# Replacing side chains in a minibinder against a cupin family protein

The target is a quercetin dioxygenase-like cupin family protein from Pseudomonadota.

Target sequence: MNRVFRLASILTAAMTLSAPLQSAKAADATHAASAVNLANGGRTAGTPPPAKDTVVLQRVPVAGTHREMGMGIAEFPPNAAKPRHKATGPEVAYVLEGEVTVQVDGQPDQIVHAGESYRMPANVVHVTKAGPAGAKVLATWAWTPGKPFNVAAPN

Starting binder sequence: MKRRREDEMDIERTLQAFYEYMKEELKELLDEDGSEEIDEGIEESVQEFAELVKEFLEESLRR

Backbone model:
Amino acid sequence: MNRVFRLASILTAAMTLSAPLQSAKAADATHAASAVNLANGGRTAGTPPPAKDTVVLQRVPVAGTHREMGMGIAEFPPNAAKPRHKATGPEVAYVLEGEVTVQVDGQPDQIVHAGESYRMPANVVHVTKAGPAGAKVLATWAWTPGKPFNVAAPN
Amino acid sequence: MKRRREDEMDIERTLQAFYEYMKEELKELLDEDGSEEIDEGIEESVQEFAELVKEFLEESLRR
């Protein structure tokens, strides 16, 4: 057994709505997306472009708890990245198109191709970046609504 | 044939990983309540959610 994460999973729930879809109903999704957007803000020339904000598709409450599971689409333009961050809840992701490289300090990079999945434990700092063709990822996660999901962890 | 069966196997592996992982992580995140009723709620909620994920993946991978 190898100490490297073969179980490394990445799930980034982010929703940035630059459109008028930001109604009062979208406040919870915007709250989670706002945390991710703060991690993505401040991109400069010479750094990878940020991944697009995750579009939330489904939410299912976890019965008997304060938690909610979510499912959404994260799109990565060519070479785009979600910068170094951690999620406050578990993530499982499936790569729909392209490929993603998951980077965790002290571990070899994990390349995840279309048709493959990865997982990310809560509170593990990582970078996720797409290859030159970009990527489209189905993200799933669990979190506590009203609290940050993605927390920036720049080095 | 081969391509479709490999896609279906990848979906099944993803769903199995999702179910086991999410279930265990959610139970671990419940620091103070490990009652049988809460564990059942987690398992049922994760199973319901896994079915939604499965339906989405099958729709998305239908060519």

All structures and effects on binding described here come from computational prediction, not from laboratory measurement.

## Phe18 to Ile, Leu30 to Val, Ser60 to Tyr

Introduce Phe18 to Ile, Leu30 to Val and Ser60 to Tyr into the starting binder, and predicted binding improves. Ile18 in the first helix keeps the contacts with target Val92 and Thr140, and Val30 in the loop still meets target Thr65. In the second helix, Ser60 only grazed target Leu96, whereas Tyr60 lies against Leu96 and Glu97 and hydrogen-bonds to the latter. That longer reach plausibly helps, though it is not tested alone. All three replacements carry forward.

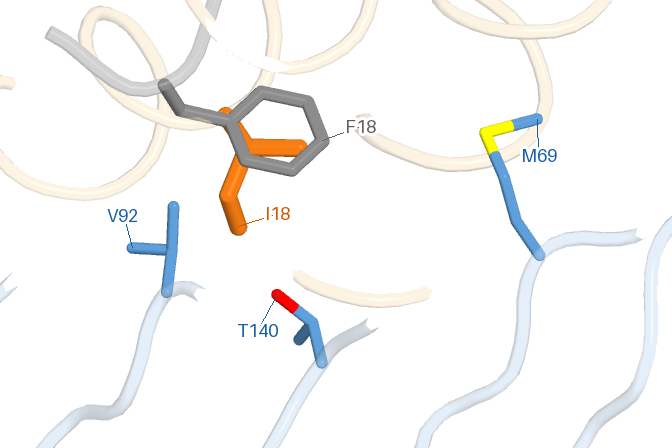
Phe18 to Ile beside target Met69, Val92 and Thr140, with the old side chain gray, the new one orange and target residues blue. Dashes in these pictures mark polar contacts in a single prediction; the discussion ignores those that don't recur across predictions.

## Val30 to Thr, Gly41 to Leu, Glu48 to Asp

The variant with Val30 to Thr, Gly41 to Leu and Glu48 to Asp is predicted to bind about as well as the best design so far. The more polar Thr30 loosens the contact with target Thr65. In the second helix, Leu41 reaches target Ala63, while the shorter Asp48 gives up a faint touch on target Val60. Small gains and losses may cancel, and nothing is kept.

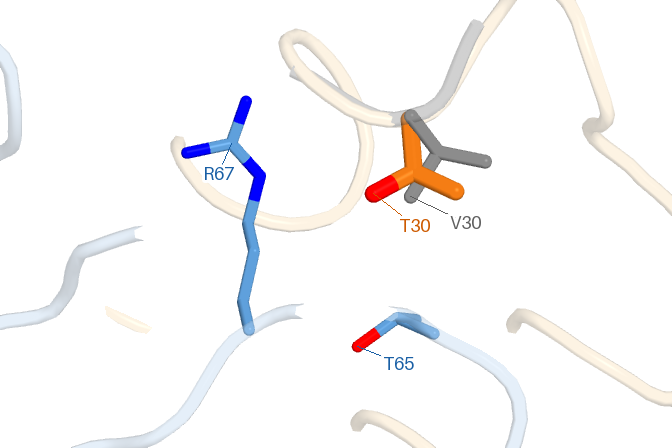
Val30 to Thr near target Thr65 and Arg67, with the old binder laid onto the new pose.

## Asp10 to Ala, Glu25 to Asp, Phe49 to Ile

In the prediction, the variant with Asp10 to Ala, Glu25 to Asp and Phe49 to Ile looks like a wash. In the first helix, Ala10 mostly lets go of target Gly115, while Asp25 stays against target Pro90. Ile49 in the second helix retains Phe's contacts with target Val60, Met69, Gly70 and Thr140 but loses Met71. The binder shifts, and its Ser45 loses hydrogen bonds to the target backbone, perhaps offset by new packing from its Ala17 and Met22. The variant is set aside.

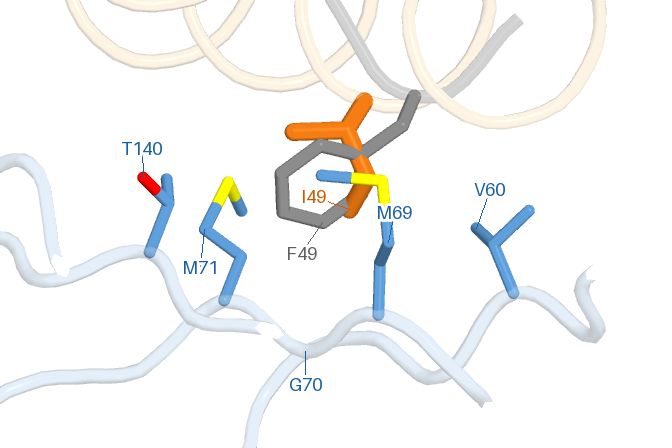
Phe49 to Ile among target Val60, Met69, Gly70, Met71 and Thr140.

## Tyr21 to Glu, Leu29 to Met, Asp33 to Asn

Make Tyr21 to Glu, Leu29 to Met and Asp33 to Asn, and the result is better predicted binding. In the first helix, Glu21 gives up the ring's contacts with target Pro90 and Met120 but forms a salt bridge with target Arg119, as does the binder's Glu20. At the end of that helix, the flexible Met29 lies against target Arg67 and Trp143. Asn33 in the loop stays clear of the target. Either the charge pairing or the added packing could explain the gain, and all three replacements are kept.

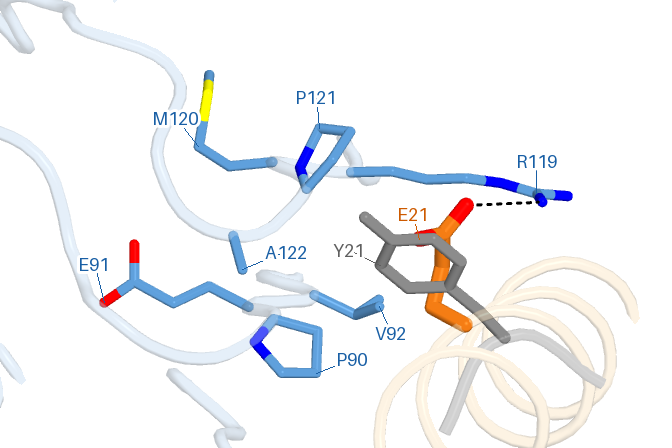
Tyr21 to Glu near target Pro90, Val92, Arg119 and Met120.

## Val30 to His, Val53 to Leu, Tyr60 to Met

With Val30 to His, Val53 to Leu and Tyr60 to Met, the variant is predicted to bind far worse than the best design so far. His30 makes only glancing contact with target Thr65 and Arg67. Leu53 in the second helix presses on target Met71, Leu138 and Thr140, which Val only brushed. Met60 still reaches target Leu96 but has no hydroxyl to bond with Glu97. The binder shifts, possibly because of crowding at position 53 or the lost bond, and the variant is dropped.

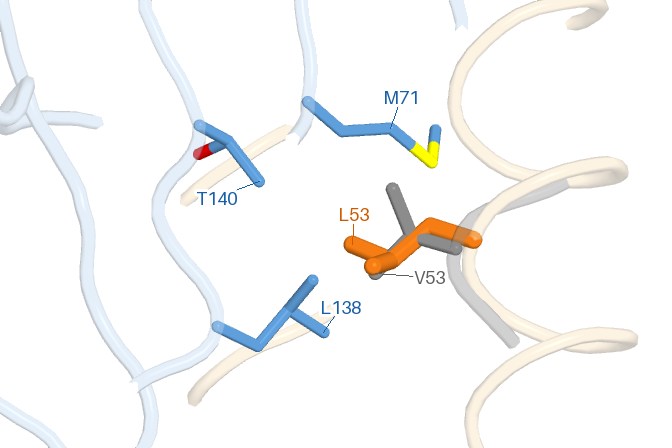
Val53 to Leu against target Met71, Leu138 and Thr140, with the two poses overlaid.

## Ala17 to Leu, Val46 to Asn, Leu52 to Phe

Combining Ala17 to Leu, Val46 to Asn and Leu52 to Phe looks like a large step backward in predicted binding. In the first helix, Leu17 loses Ala's contacts with target Val92 and Arg119, and the salt bridge from binder Glu20 disappears. In the second, Phe52 gains contact with target Gln58 and Val60, but Asn46 nearly loses target Met69. A polar amide is probably a poor partner for that methionine, although its share of the loss is unknown. None of these is carried forward.

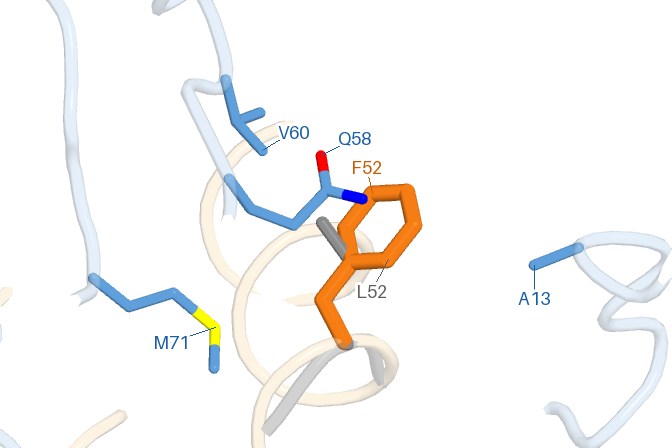
Leu52 to Phe near target Gln58, Val60 and Met71, with the two poses overlaid.

## Ala17 to Lys, Glu21 to Asp, Met22 to Leu

Introduce Ala17 to Lys, Glu21 to Asp and Met22 to Leu, all in the first helix, and predicted binding declines. Lys17 hydrogen-bonds to target Ser117 but brings a positive charge near target Arg119, which loses its salt bridge to binder Glu20. Asp21 still pairs with Arg119 but no longer reaches target Val92. Leu22 keeps target Met69 and Pro90 while losing Thr140, Trp141 and Ala142. The cause could lie at any of these sites, and the best design so far stands.

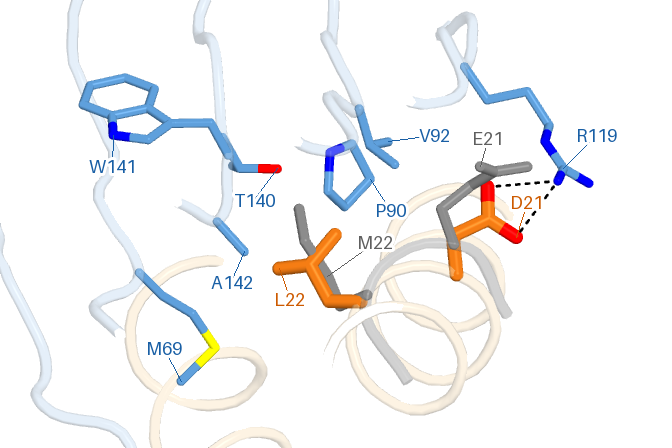
Met22 to Leu and Glu21 to Asp near target Met69, Pro90, Val92 and Arg119.

## Glu25 to Met, Ser45 to Met, Leu61 to Phe

The variant carrying Glu25 to Met, Ser45 to Met and Leu61 to Phe is a much poorer predicted binder than the best design so far. Met25 adds contacts with target Gly89 and Ala142, and Phe61, near the binder's end, settles against target Tyr94. However, Ser45 in the second helix had hydrogen-bonded to the backbone of target Pro61 and Ala63. Met45 cannot do so, and its bulk may fit badly against that loop. The variant is discarded despite its extra packing.

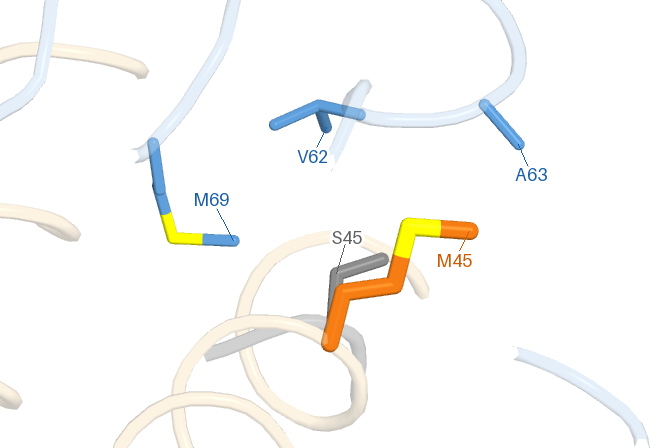
Ser45 to Met beside target Val62, Ala63 and Met69, with the two poses overlaid.

## Asp10 to Asn, Gly41 to Leu, Leu61 to Ala

The variant with Asp10 to Asn, Gly41 to Leu and Leu61 to Ala looks like an improvement in the prediction. Asn10 keeps the contact with target Gly115 and adds a hydrogen bond to its backbone, aided perhaps by an amide that can donate where Asp cannot. Leu41 rests on target Ala63, which Gly hardly reached, and Ala61 gives up only a faint contact with target Tyr94. Leu41 also appeared in an earlier neutral variant, so its contribution is uncertain. All three are adopted.

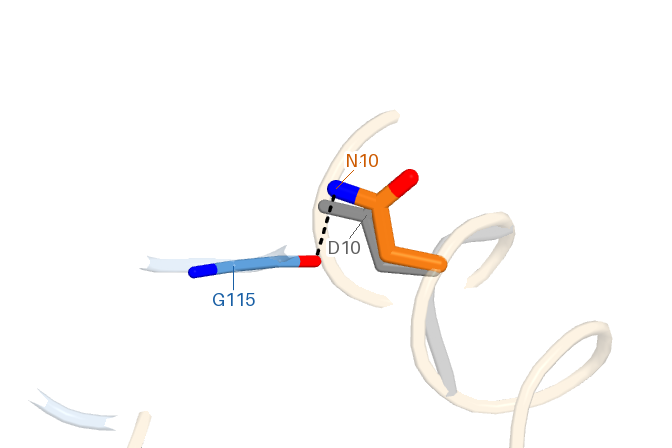
Asp10 to Asn beside target Gly115, with the two poses overlaid.

## Leu26 to Asp, Glu48 to Val, Tyr60 to Lys

Make Leu26 to Asp, Glu48 to Val and Tyr60 to Lys, and predicted binding falls sharply. Leu26 in the first helix had nestled among target Val62, Arg67, Met69 and Ala142. Asp26 trades that for a salt bridge with Arg67. Val48 picks up target Val60, while Lys60 loses the bond to target Glu97 and sits near the like charge of target Lys136. The binder shifts, and its Thr14 loses target Tyr94 and Ser117. Lost hydrophobic packing and charge repulsion are both plausible causes, and the variant is not kept.

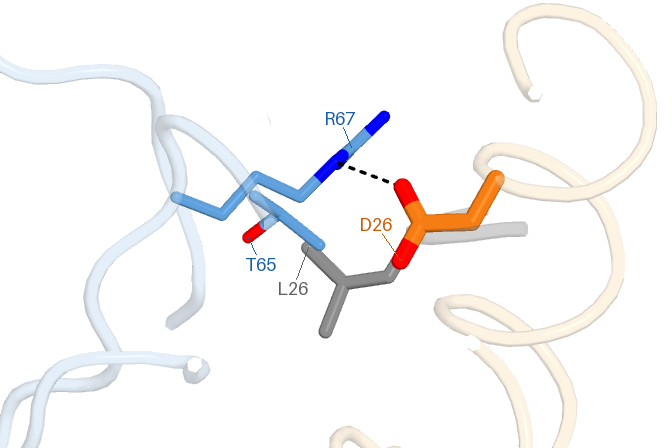
Leu26 to Asp near target Thr65 and Arg67, with the two poses overlaid.

## Ala17 to Leu, Glu21 to Tyr, Met22 to Leu

With Ala17 to Leu, Glu21 to Tyr and Met22 to Leu, the variant is predicted to bind better than the best design so far. Leu17 touches target Val92, and the restored Tyr21 spreads across target Pro90, Val92 and Arg119. The salt bridges to Arg119 vanish, and Leu22 retains only Pro90 from Met's broad contacts, so the contacts alone do not explain the gain. Leu17 and Leu22 each appeared in a poorer variant, which suggests that their value depends on accompanying replacements. All three carry forward.

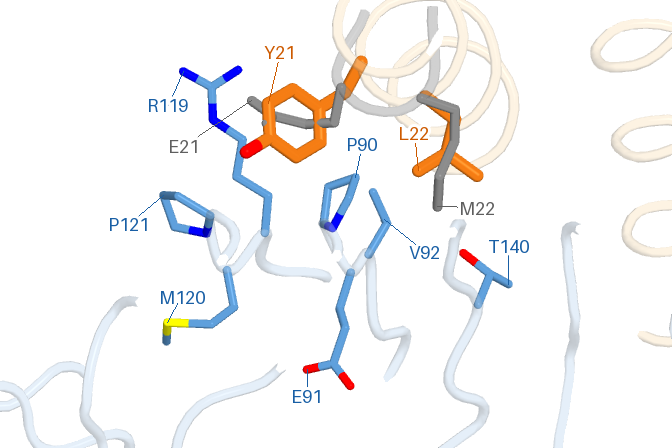
Met22 to Leu and Glu21 to Tyr near target Pro90, Val92, Arg119 and Thr140.

## Glu48 to Val, Glu55 to Lys, Arg62 to Asp

Together, Glu48 to Val, Glu55 to Lys and Arg62 to Asp make no real difference to predicted binding. None of these second-helix positions holds a lasting contact with the target before or after, which probably explains why even charge reversals are tolerated. The best design so far is unchanged.

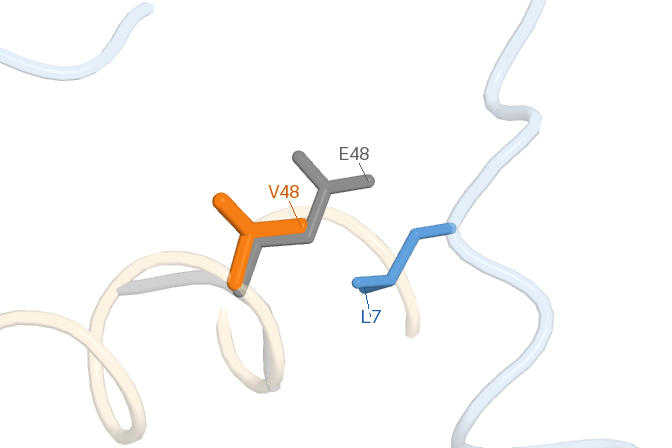
Glu48 to Val with target Leu7, with the two poses overlaid.

## Lys2 to Thr, Glu48 to Val, Glu55 to Lys

Introduce Lys2 to Thr, Glu48 to Val and Glu55 to Lys, and predicted binding stays about level. Position 2, at the start of the first helix, remains away from the target, as does position 55. Val48 merely skims target Leu7 and Val60, apparently too lightly to matter. These replacements are also left behind.

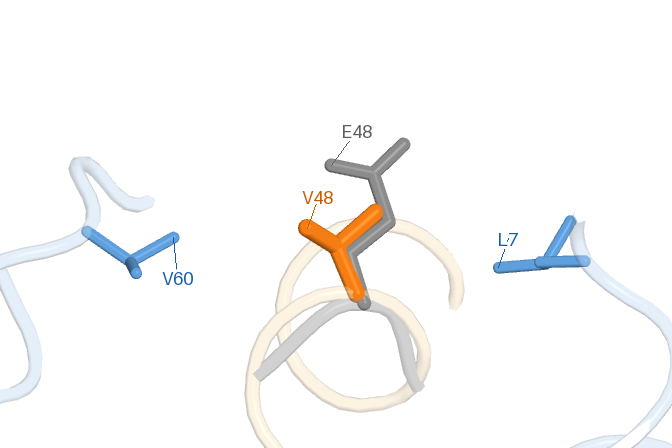
Glu48 to Val near target Leu7 and Val60, with the two poses overlaid.

## Leu26 to Val, Ile38 to Tyr, Ser45 to Tyr

The variant with Leu26 to Val, Ile38 to Tyr and Ser45 to Tyr is expected to bind far worse than the best design so far. The shorter Val26 reaches only target Met69. Early in the second helix, Tyr38 extends from target Gly64 to Thr65, while Tyr45 covers target Pro61, Val62 and Ala63 but loses the backbone hydrogen bond. Binder Leu41 and Ile42 lose contacts with the same target loop, suggesting that the rings prop the helix away. The variant is dropped.

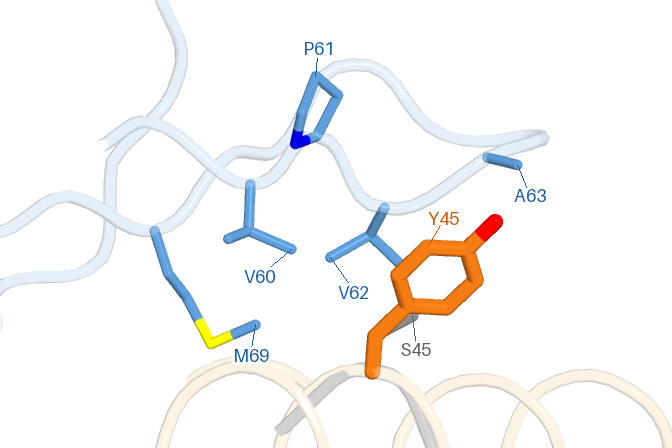
Ser45 to Tyr beside target Pro61, Val62 and Ala63, with the two poses overlaid.

## Glu25 to Gly, Leu26 to Phe, Val53 to Tyr

The combination of Glu25 to Gly, Leu26 to Phe and Val53 to Tyr looks like a major setback in the prediction. Gly25 nearly loses target Pro90 and may destabilize its helix. Phe26 keeps Leu's partners and adds target Thr65. Tyr53 reaches well beyond target Thr140, hydrogen-bonding to the backbone of Tyr94 and Leu138. Yet binder Ile42 loses target Val62, and binder Ser45 loses its bond to Ala63. The larger side chains may disturb the fit elsewhere, and none of the replacements is kept.

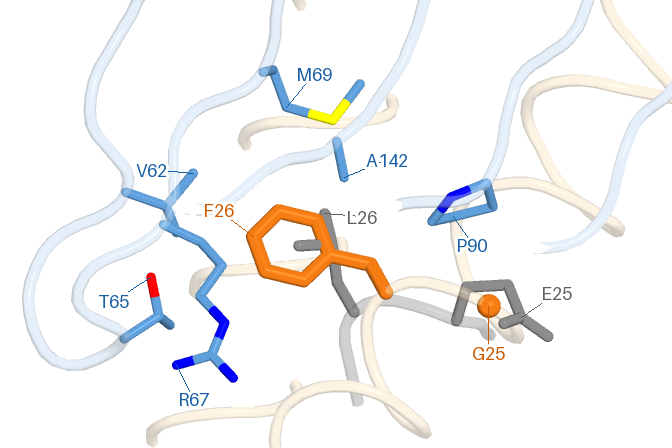
Leu26 to Phe and Glu25 to Gly near target Val62, Arg67, Met69, Pro90 and Ala142.

## Asn10 to Lys, Met29 to Ile, Leu41 to Tyr

Make Asn10 to Lys, Met29 to Ile and Leu41 to Tyr, and predicted binding weakens. Lys10 loses target Tyr94 and the hydrogen bond to Gly115. The branched Ile29 still touches target Arg67 but loses both the backbone hydrogen bond to it and the contact with target Trp143. Tyr41 meets target Ala63 just as Leu did. Weaker attachment at both ends of the first helix is a plausible cause, and the best design so far stays.

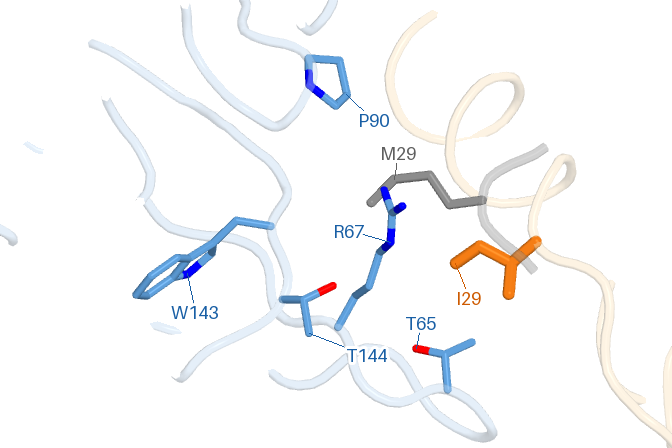
Met29 to Ile near target Thr65, Arg67 and Trp143.

## Asn10 to Ser, Leu17 to Trp, Phe49 to His

With Asn10 to Ser, Leu17 to Trp and Phe49 to His, the variant is a far weaker predicted binder than the best design so far. Ser10 keeps the hydrogen bond to target Gly115 but loses the surrounding packing. Trp17 leaves target Val92 for Ser117, Tyr118 and Arg119. His49 touches the same residues as Phe did, but its polar ring may suit the greasy patch of target Val60, Met69 and Met71 poorly, where Ile was tolerated. The variant is set aside.

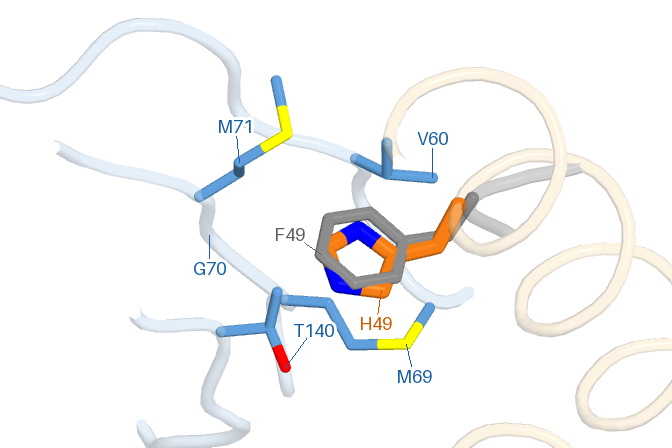
Phe49 to His among target Val60, Met69, Gly70, Met71 and Thr140.

## Leu26 to His, Leu41 to Arg, Tyr60 to Arg

Computed binding takes a large step backward with Leu26 to His, Leu41 to Arg and Tyr60 to Arg. His26 loses all of Leu's contacts, while Arg41 still meets target Ala63. Arg60 forms a salt bridge with target Glu97 but also lies near the positive target Lys136. The binder shifts, and its Met29 no longer bonds to target Arg67. The new charge pairing apparently cannot make up for the losses, so nothing is carried forward.

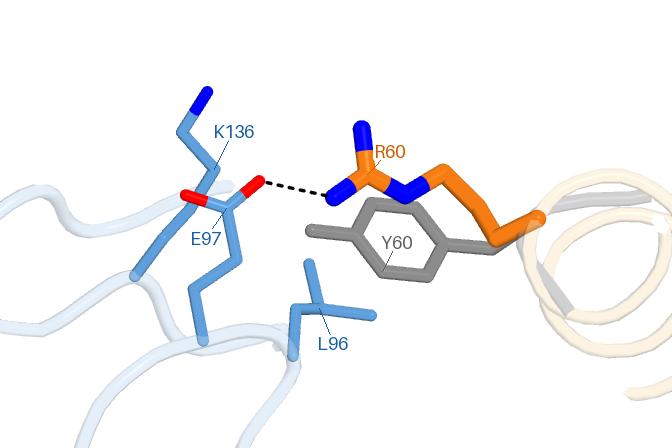
Tyr60 to Arg near target Leu96, Glu97 and Lys136, with the two poses overlaid.

## Glu25 to Asp, Leu26 to Gly, Phe49 to Val

Introduce Glu25 to Asp, Leu26 to Gly and Phe49 to Val, and predicted binding drops steeply. Asp25 moves from target Pro90 to a salt bridge with Arg67. Gly26 has no side chain to fill Leu's place, and Val49 keeps only target Val60 and Met69. The binder shifts, breaking the hydrogen bonds from its Asn10 and Thr14. Shrinking two hydrophobic anchors at once probably unseats it, and the variant is discarded.

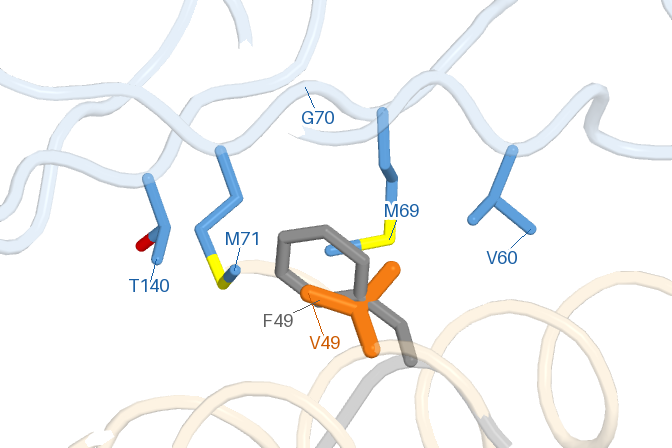
Phe49 to Val among target Val60, Met69, Gly70, Met71 and Thr140.

## What this target wants from a binder

The best design overall is the variant that brought in Leu17, Tyr21 and Leu22. It is predicted to bind far better than the starting design, with a confidently modelled interface.

Final binder sequence: MKRRREDEMNIERTLQLIYEYLKEELKEMVDENGSEEIDELIEESVQEFAELVKEFLEEYARR

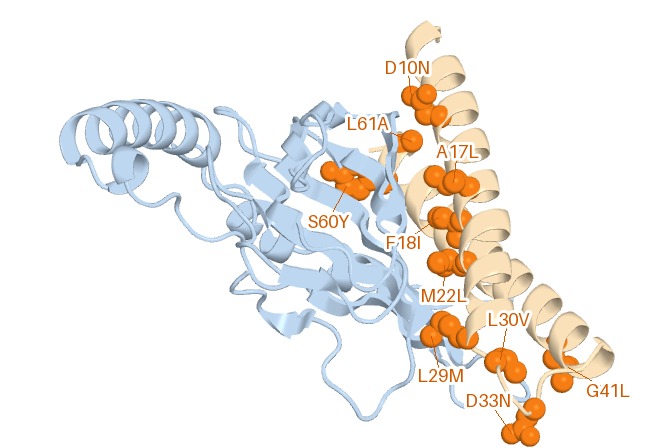
The final complex, with the target pale blue, the binder pale orange and side chains that differ from the start as orange spheres.

Because replacements came in groups, the preferences of single positions are inferences. The predictions favor hydrophobic anchors of the right size: binder Leu26 among target Val62, Arg67, Met69 and Ala142, and Phe49 over target Val60, Met69 and Met71, where Ile is also tolerated. Every variant that replaces Leu26 fares far worse. Binder Val46, Phe56 and Leu57 extend the nonpolar face, while Leu17, Ile18, Tyr21 and Leu22 cover the patch around target Pro90 and Val92.

Around this core, the predictions favor uncharged hydrogen-bonding residues: binder Asn10 to target Gly115, Thr14 to Ser117, Ser45 to the backbone of Ala63, and Tyr60 to Glu97. They also favor Met29, which reaches target Arg67 and Trp143. Binder positions 2, 48, 55 and 62 tolerate the changes tried.

The predictions argue against bulkier side chains at binder positions 45 and 53, polar ones at 26, 46 and 49, and a positive charge at 60 beside target Lys136. Above all, they disfavor giving up well-fitted hydrophobic packing for a new salt bridge to target Arg67.